The binder covered a largely nonpolar surface of an ester cyclase from Actinomycetota, formed by two helical stretches and the neighboring loops, with charged side chains among them. All structures and binding outcomes here were predictions drawn from a modeled interface, not measurements.

Target sequence: MPVILPDANPDGDTEETRRVFVEFMVGQERDFPYPPDDSWKGRMRALVEEYCDPDIVIRNVPVRSPGRDGYADFLVALGMAYPDGQTSFNLIAADGDTVASKWTFRATQQSAHFEHGAAGQKIEIDGMSFARVRGGKLVEYYSLADKLAWAKQLGIVDQSVEL

Starting minibinder, 77 residues: RRRRFDFDDDDEDFDDYDFDDYLEYVRREIRRGKLLPEEAAELIDLAFDAFMSEVLYGDFSRFRPSFRDIRRRLRRR

A model of the two together, with the target as the first chain:
């Protein structure tokens, strides 16, 4: 089975890449626990403006428009949907202009849109993200969440199910 | 709570089901135990997309899957 490795000498500054990513992630969680208000929304948009390229490419994240504006809208919507949301990073590994991370998102389900996973349900979802940093700003972001764990916690799939 | 949908009903070719109806359908289909693992995974992917659409933006009714698309994905069996 062939293995194809990345370039041995990637572009970018590993320490800057890690620092930019960590600063951006930490900046998103400064007001926990807090119901969002206009001040919080403004701080989130300012954070995205500071750390994200205007044309940042967002992959596998449910944005409604491209670039930095769409990503800011998503982050605001996520904070409104999960005001007590917390992300714990289990691993952050940077190499050149790329950073990979493994995280766990914990929150309380606020929506009562369906019979399962009623308001008050605790959510704990593992995932991974990849980002690329150039010129001190994120230029690419990709995220992947454990959808089976999500489905089990919301009662869409029985806990015993193995796929 | 609205009347239950049956996505296998040939008379059902309308797209007025809501988010809760869709998730209940997904839950029942998986519980039936007749889906192949990849079909169940695909249905969970659709449920996740529907959930994110509604919870983040309140727009499931605009982006909900059509009956035709759902039937096509499940007809592989």

Binder helix 2 lay against the target loops around F114 and I156. Helix 3 ran from target K147 and W150 to the patch formed by F74, A77 and L78.

## Step 1: L23M/F48D

The predicted interface for L23M/F48D was far worse than that of the starting design. Binder M23 lost the leucine's contacts with target F114 and I156. D48 formed a salt bridge with target K147 but left W150, and the binder shifted. Placing a charge beside a nonpolar ring was plausibly costly, although neither replacement was isolated.

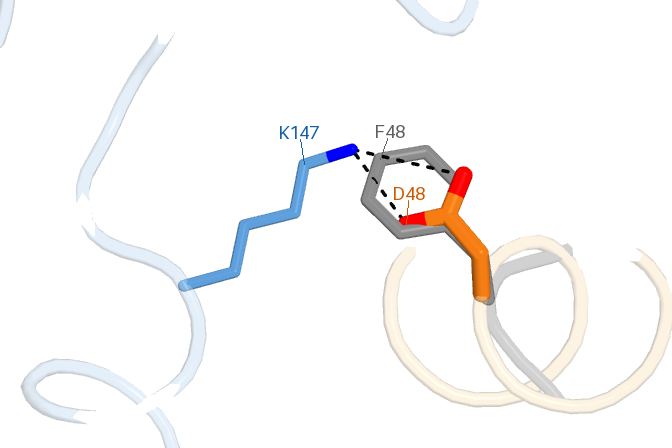
F48D beside target K147, with the old binder laid onto the new pose, the old side chain gray, the new one orange and target residues blue. The close-ups each come from a single predicted structure, whose polar contacts are dashed; only those that persist from model to model count as bonds in the text.

## Step 2: I30V/F48Y

With I30V/F48Y, the binder was expected to bind far less avidly. The shorter V30 no longer reached target V157, and Y48 kept target K147 but lost W150. Either loss of nonpolar contact could have contributed.

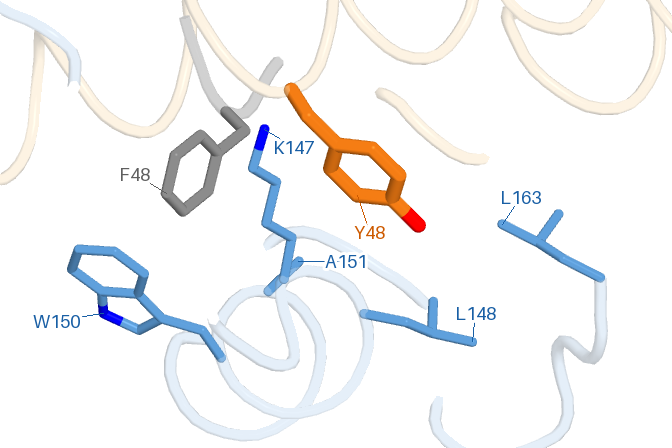
F48Y among target K147, L148, W150, A151 and L163.

## Step 3: V26L

The predicted effect of V26L on binding was about neutral, and it was not retained. Binder V26 had only grazed target I156, and the larger leucine found no lasting contact.

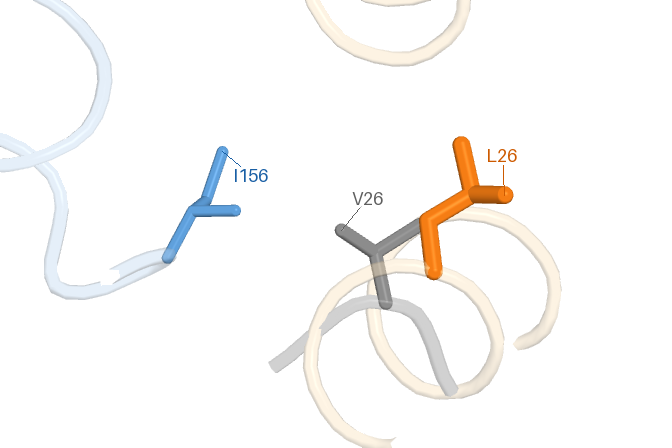
V26L near target I156.

## Step 4: F48N/E54R

Applied to the running best, F48N/E54R strongly disfavored modeled binding. Binder R54 rested against target F114, whereas E54 had only brushed H113. N48 kept target K147 but lost W150, and the binder moved, taking its F19 and D20 off F114. Losing W150 again accompanied a large decline, though always alongside a second replacement.

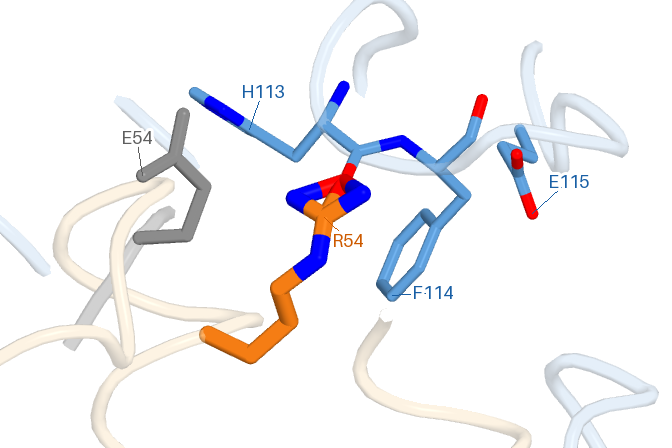
E54R with target H113, F114 and E115.

## Step 5: D20H/L56Y

With D20H/L56Y introduced, predicted affinity fell sharply. Binder H20 lost both the packing and the backbone hydrogen bond that D20 had made with target F114. Y56 exchanged target F74 for A81 and Y82, while binder V55 lost Y82, suggesting that the bulky ring disturbed its neighbor.

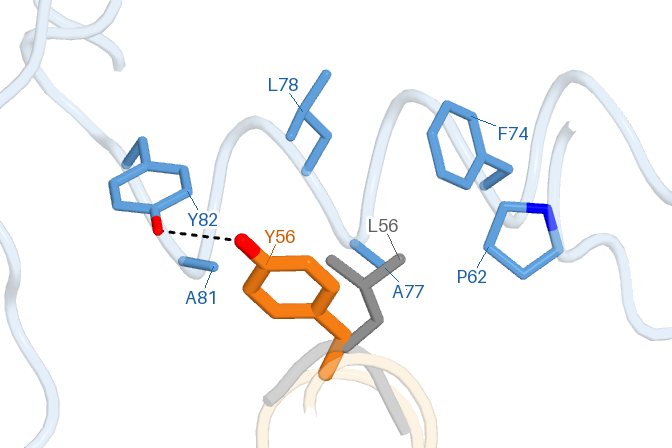
L56Y among target F74, A77, L78, A81 and Y82.

## Step 6: L56I

The computed affinity of the L56I variant came out behind that of the running best. Isoleucine met the same target residues, F74, A77 and L78, so the contacts did not explain the decline. Branching nearer the backbone may have suited this site less well.

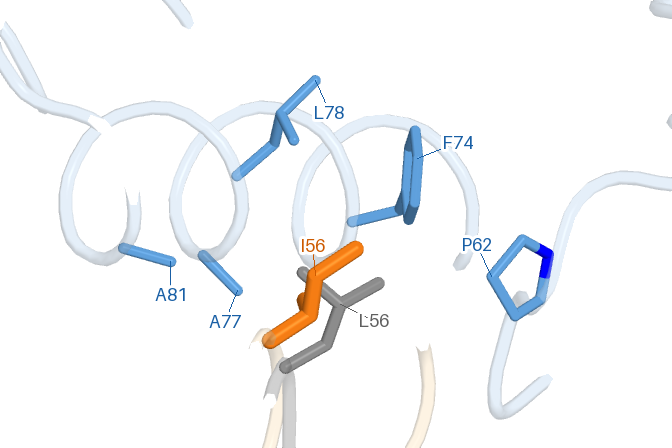
L56I with target P62, F74, A77, L78 and A81.

## Step 7: D20A

The modeled interface for D20A was about as good as that of the running best, which kept D20. Alanine still lay against target F114 without hydrogen bonding to its backbone, suggesting that this bond added little.

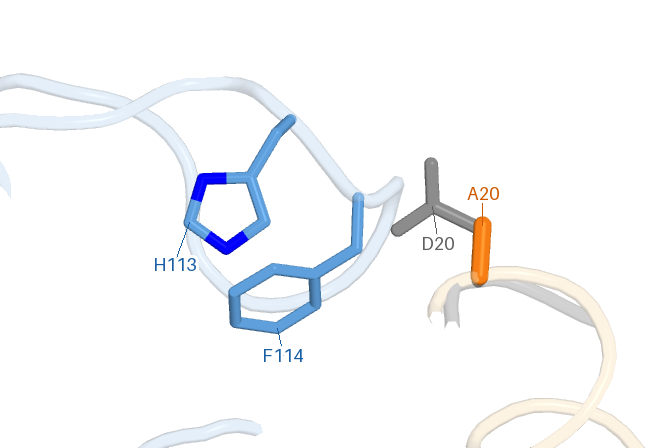
D20A beside target H113 and F114.

## Step 8: D45S

With D45S, the binder was predicted to bind more avidly, and it became the running best. Serine replaced the salt bridge to target K147 with a hydrogen bond, while binder D49, a helical turn away, took over the charge pairing. This arrangement apparently outweighed the loss of the links from binder S53 and D59 to target R64.

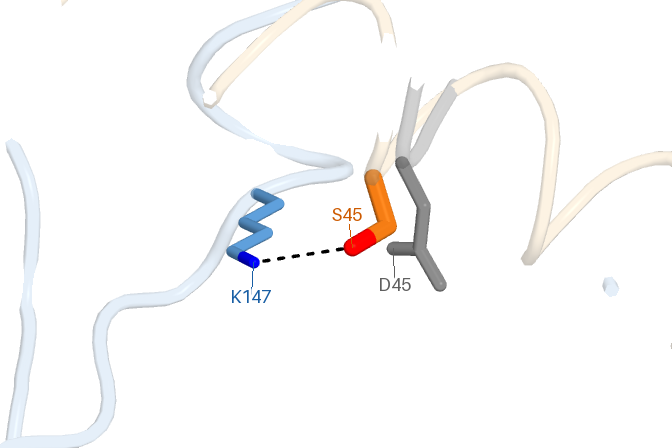
D45S beside target K147.

## Step 9: F48I

The effect of F48I on predicted binding was strongly negative. Isoleucine kept target K147 and reached A151 but lost W150, which binder M52 picked up. Binder I44 and S45 also let go of K147, and I30 of target V157, so the smaller side chain seemed to unsettle the surrounding interface.

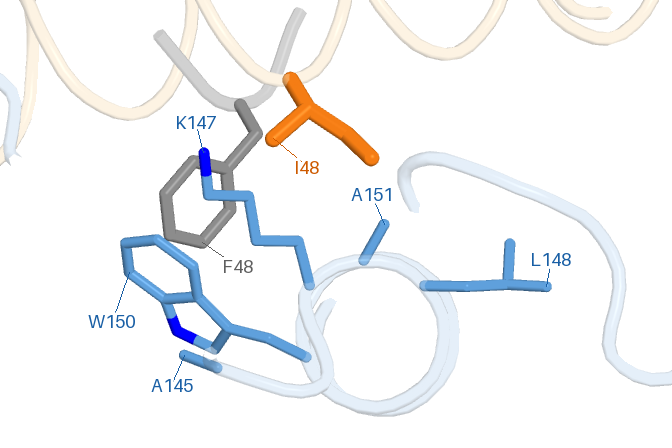
F48I among target A145, K147, L148, W150 and A151.

## Step 10: K34L

Applied to the running best, K34L was roughly binding-neutral in the model and was not kept. Neither side chain at this binder loop position steadily engaged the target.

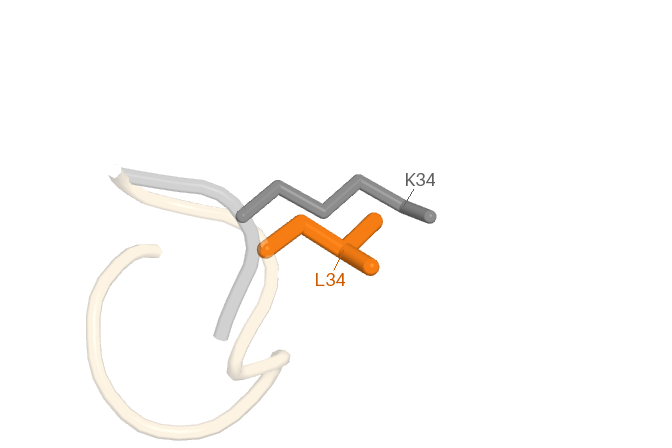
K34L, with no target residue close enough to be drawn.

## Step 11: A40K/F48I

With A40K/F48I introduced, predicted affinity rose, and both replacements joined D45S in the running best. Binder K40 preserved the alanine's contact with target L163 and added a hydrogen bond to the backbone of E162. This time I48 met target W150 as well as K147 and A151. Since F48I alone had fared far worse, A40K made the difference in this background, perhaps by anchoring the target's C-terminal tail. A40K was not tested alone.

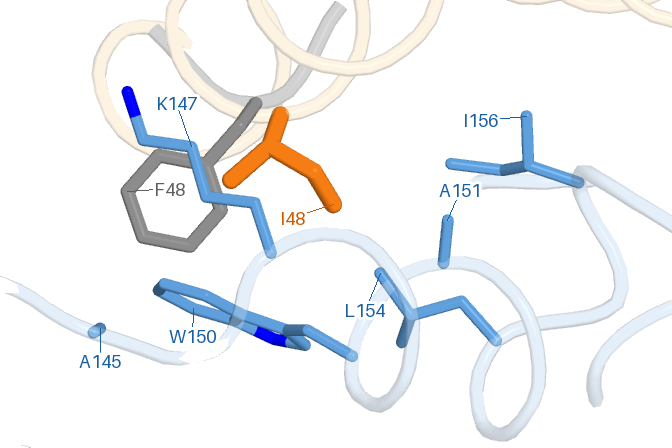
F48I among target K147, W150, A151, L154 and I156.

## Step 12: E38D

Set against the running best, the E38D variant came out about even in predicted affinity and was not adopted. The charge was conserved, and neither residue held a target contact. A new hydrogen bond from binder R62 to the backbone of target V63 brought no evident benefit.

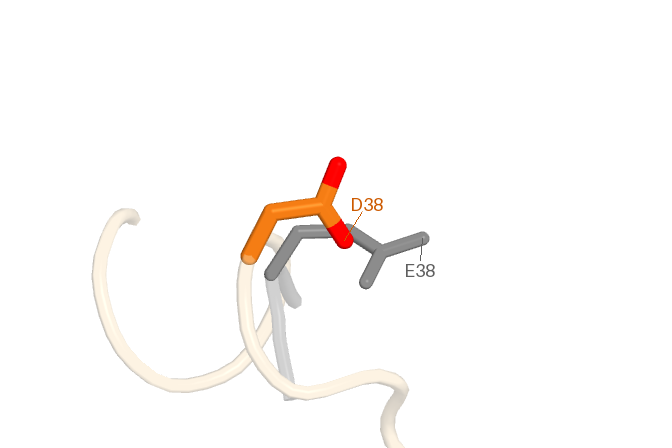
E38D, with no target residue near enough to be shown.

## Step 13: A41V/M52V

The computed interface for A41V/M52V was far worse than that of the running best. V41 still touched target L163, and V52 kept target W150 and added P62, so their own contacts offered no explanation. Elsewhere, binder I30, R31 and I44 lost target V161, D158 and L148, respectively. Two valines, which favor helices poorly, may have altered how helix 3 sat.

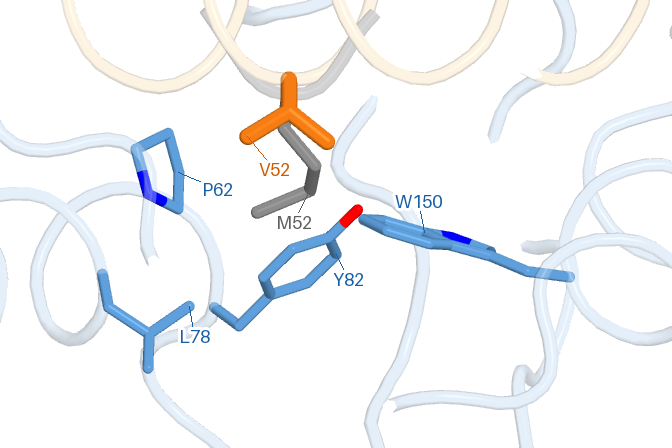
M52V among target P62, L78, Y82 and W150.

## Step 14: R3S/L56Y

With R3S/L56Y, the binder was expected to hold the target far less tightly. Binder position 3 had no stable contact before or after. Y56 touched target P62, F74, A77, L78 and A81, while binder R31 lost its salt bridge to target D158. Together with steps 5 and 6, this suggested that leucine's shape mattered more than breadth of contact.

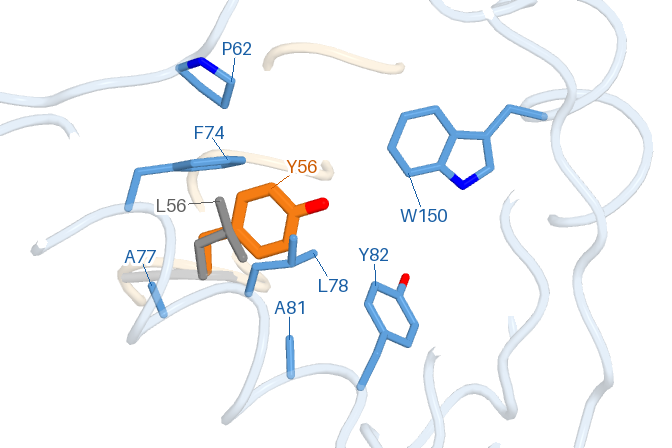
L56Y among target P62, F74, A77, L78 and A81.

## Step 15: Y57F

The modeled effect of Y57F on binding was about neutral, and tyrosine stayed. Removing the hydroxyl ended a hydrogen bond to the backbone of target P62, but the ring remained on target R64 and A77 and reached D73. The hydroxyl thus appeared dispensable.

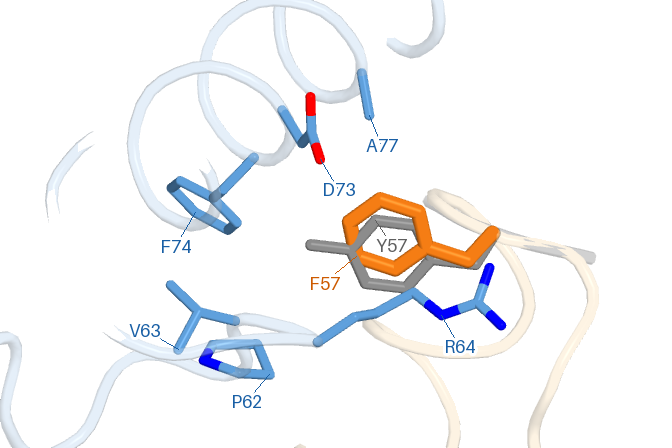
Y57F with target P62, R64, D73 and A77.

## Step 16: R31L/D49V

Applied to the running best, R31L/D49V heavily disfavored predicted binding. The nonpolar side chains removed the salt bridges from binder R31 to target D158 and from binder D49 to target K147, and found no partners of their own. Binder S45 also lost its hydrogen bond to K147. The cost could not be divided between the replacements.

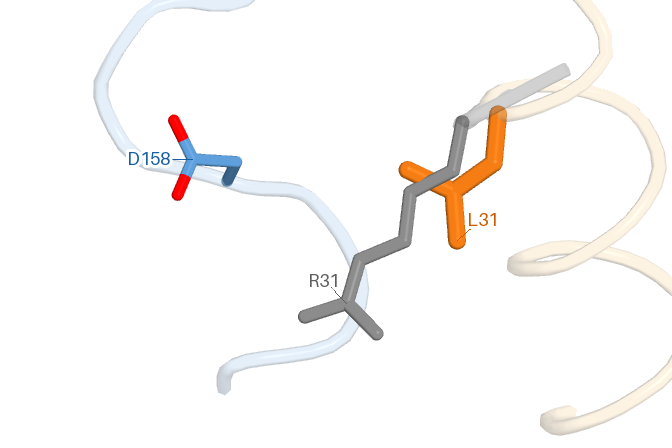
R31L beside target D158.

## Step 17: S45L

With S45L introduced, computed affinity fell. Leucine could not hydrogen bond to target K147 and lay against L163 instead, while binder R31 parted from target D158. The new nonpolar contacts apparently did not compensate.

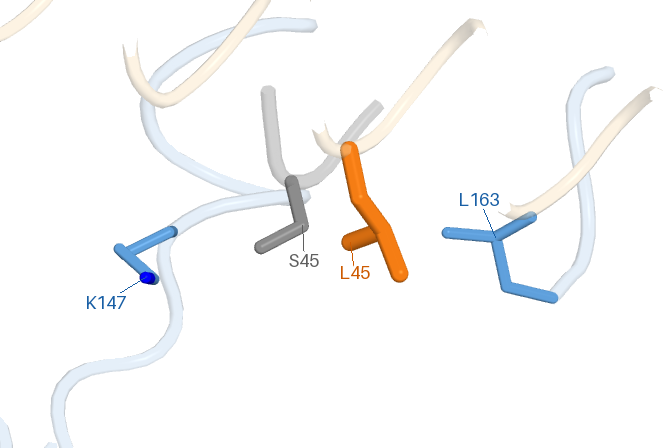
S45L with target K147 and L163.

## Step 18: F19L

The predicted affinity of the F19L variant came out ahead of that of the running best, and the replacement was kept. Binder F19 had touched target H113 and F114 at the start but no longer did so steadily. L19 regained F114, as did binder D20, although binder L23 lost it. The smaller side chain may have settled more easily against this loop.

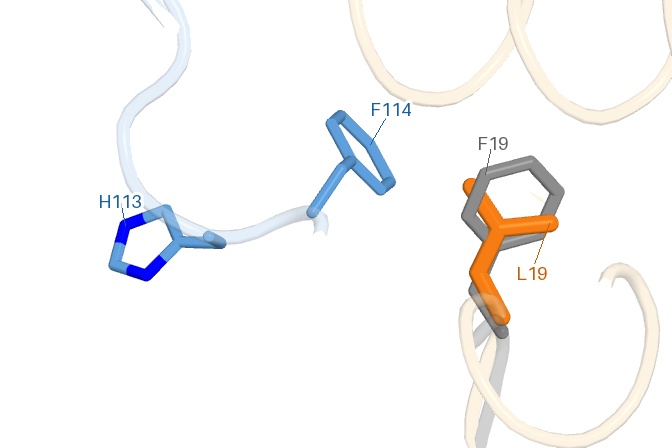
F19L beside target H113 and F114.

## The resulting design

The best design carried F19L/A40K/D45S/F48I. Its predicted binding was far better than that of the start, and its interface was modeled with confidence.

Final sequence: RRRRFDFDDDDEDFDDYDLDDYLEYVRREIRRGKLLPEEKAELISLAIDAFMSEVLYGDFSRFRPSFRDIRRRLRRR

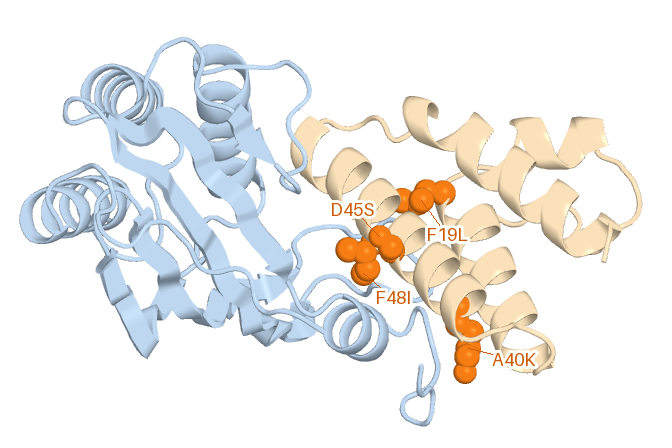
The whole final complex, with the target pale blue, the binder pale orange and side chains that differ from the start as orange spheres.

The predictions favored a nonpolar face on binder helix 3, with leucine at 56 against target F74, A77 and L78, a ring at 57 against target R64, and a hydrophobic residue at 48 that reached target W150. Phenylalanine served at 48, whereas isoleucine did so only alongside K40. On helix 2, leucine at 19 was preferred against target F114.

Around this core, the models favored polar partners: binder K40 for the backbone of target E162, S45 and D49 for target K147, and probably R31 for target D158. They argued against isoleucine at 56 and leucine at 45. On the weaker evidence of paired replacements, they also disfavored polar groups at 48, tyrosine at 56, valines at 41 and 52, and removal of the charges at 31 and 49.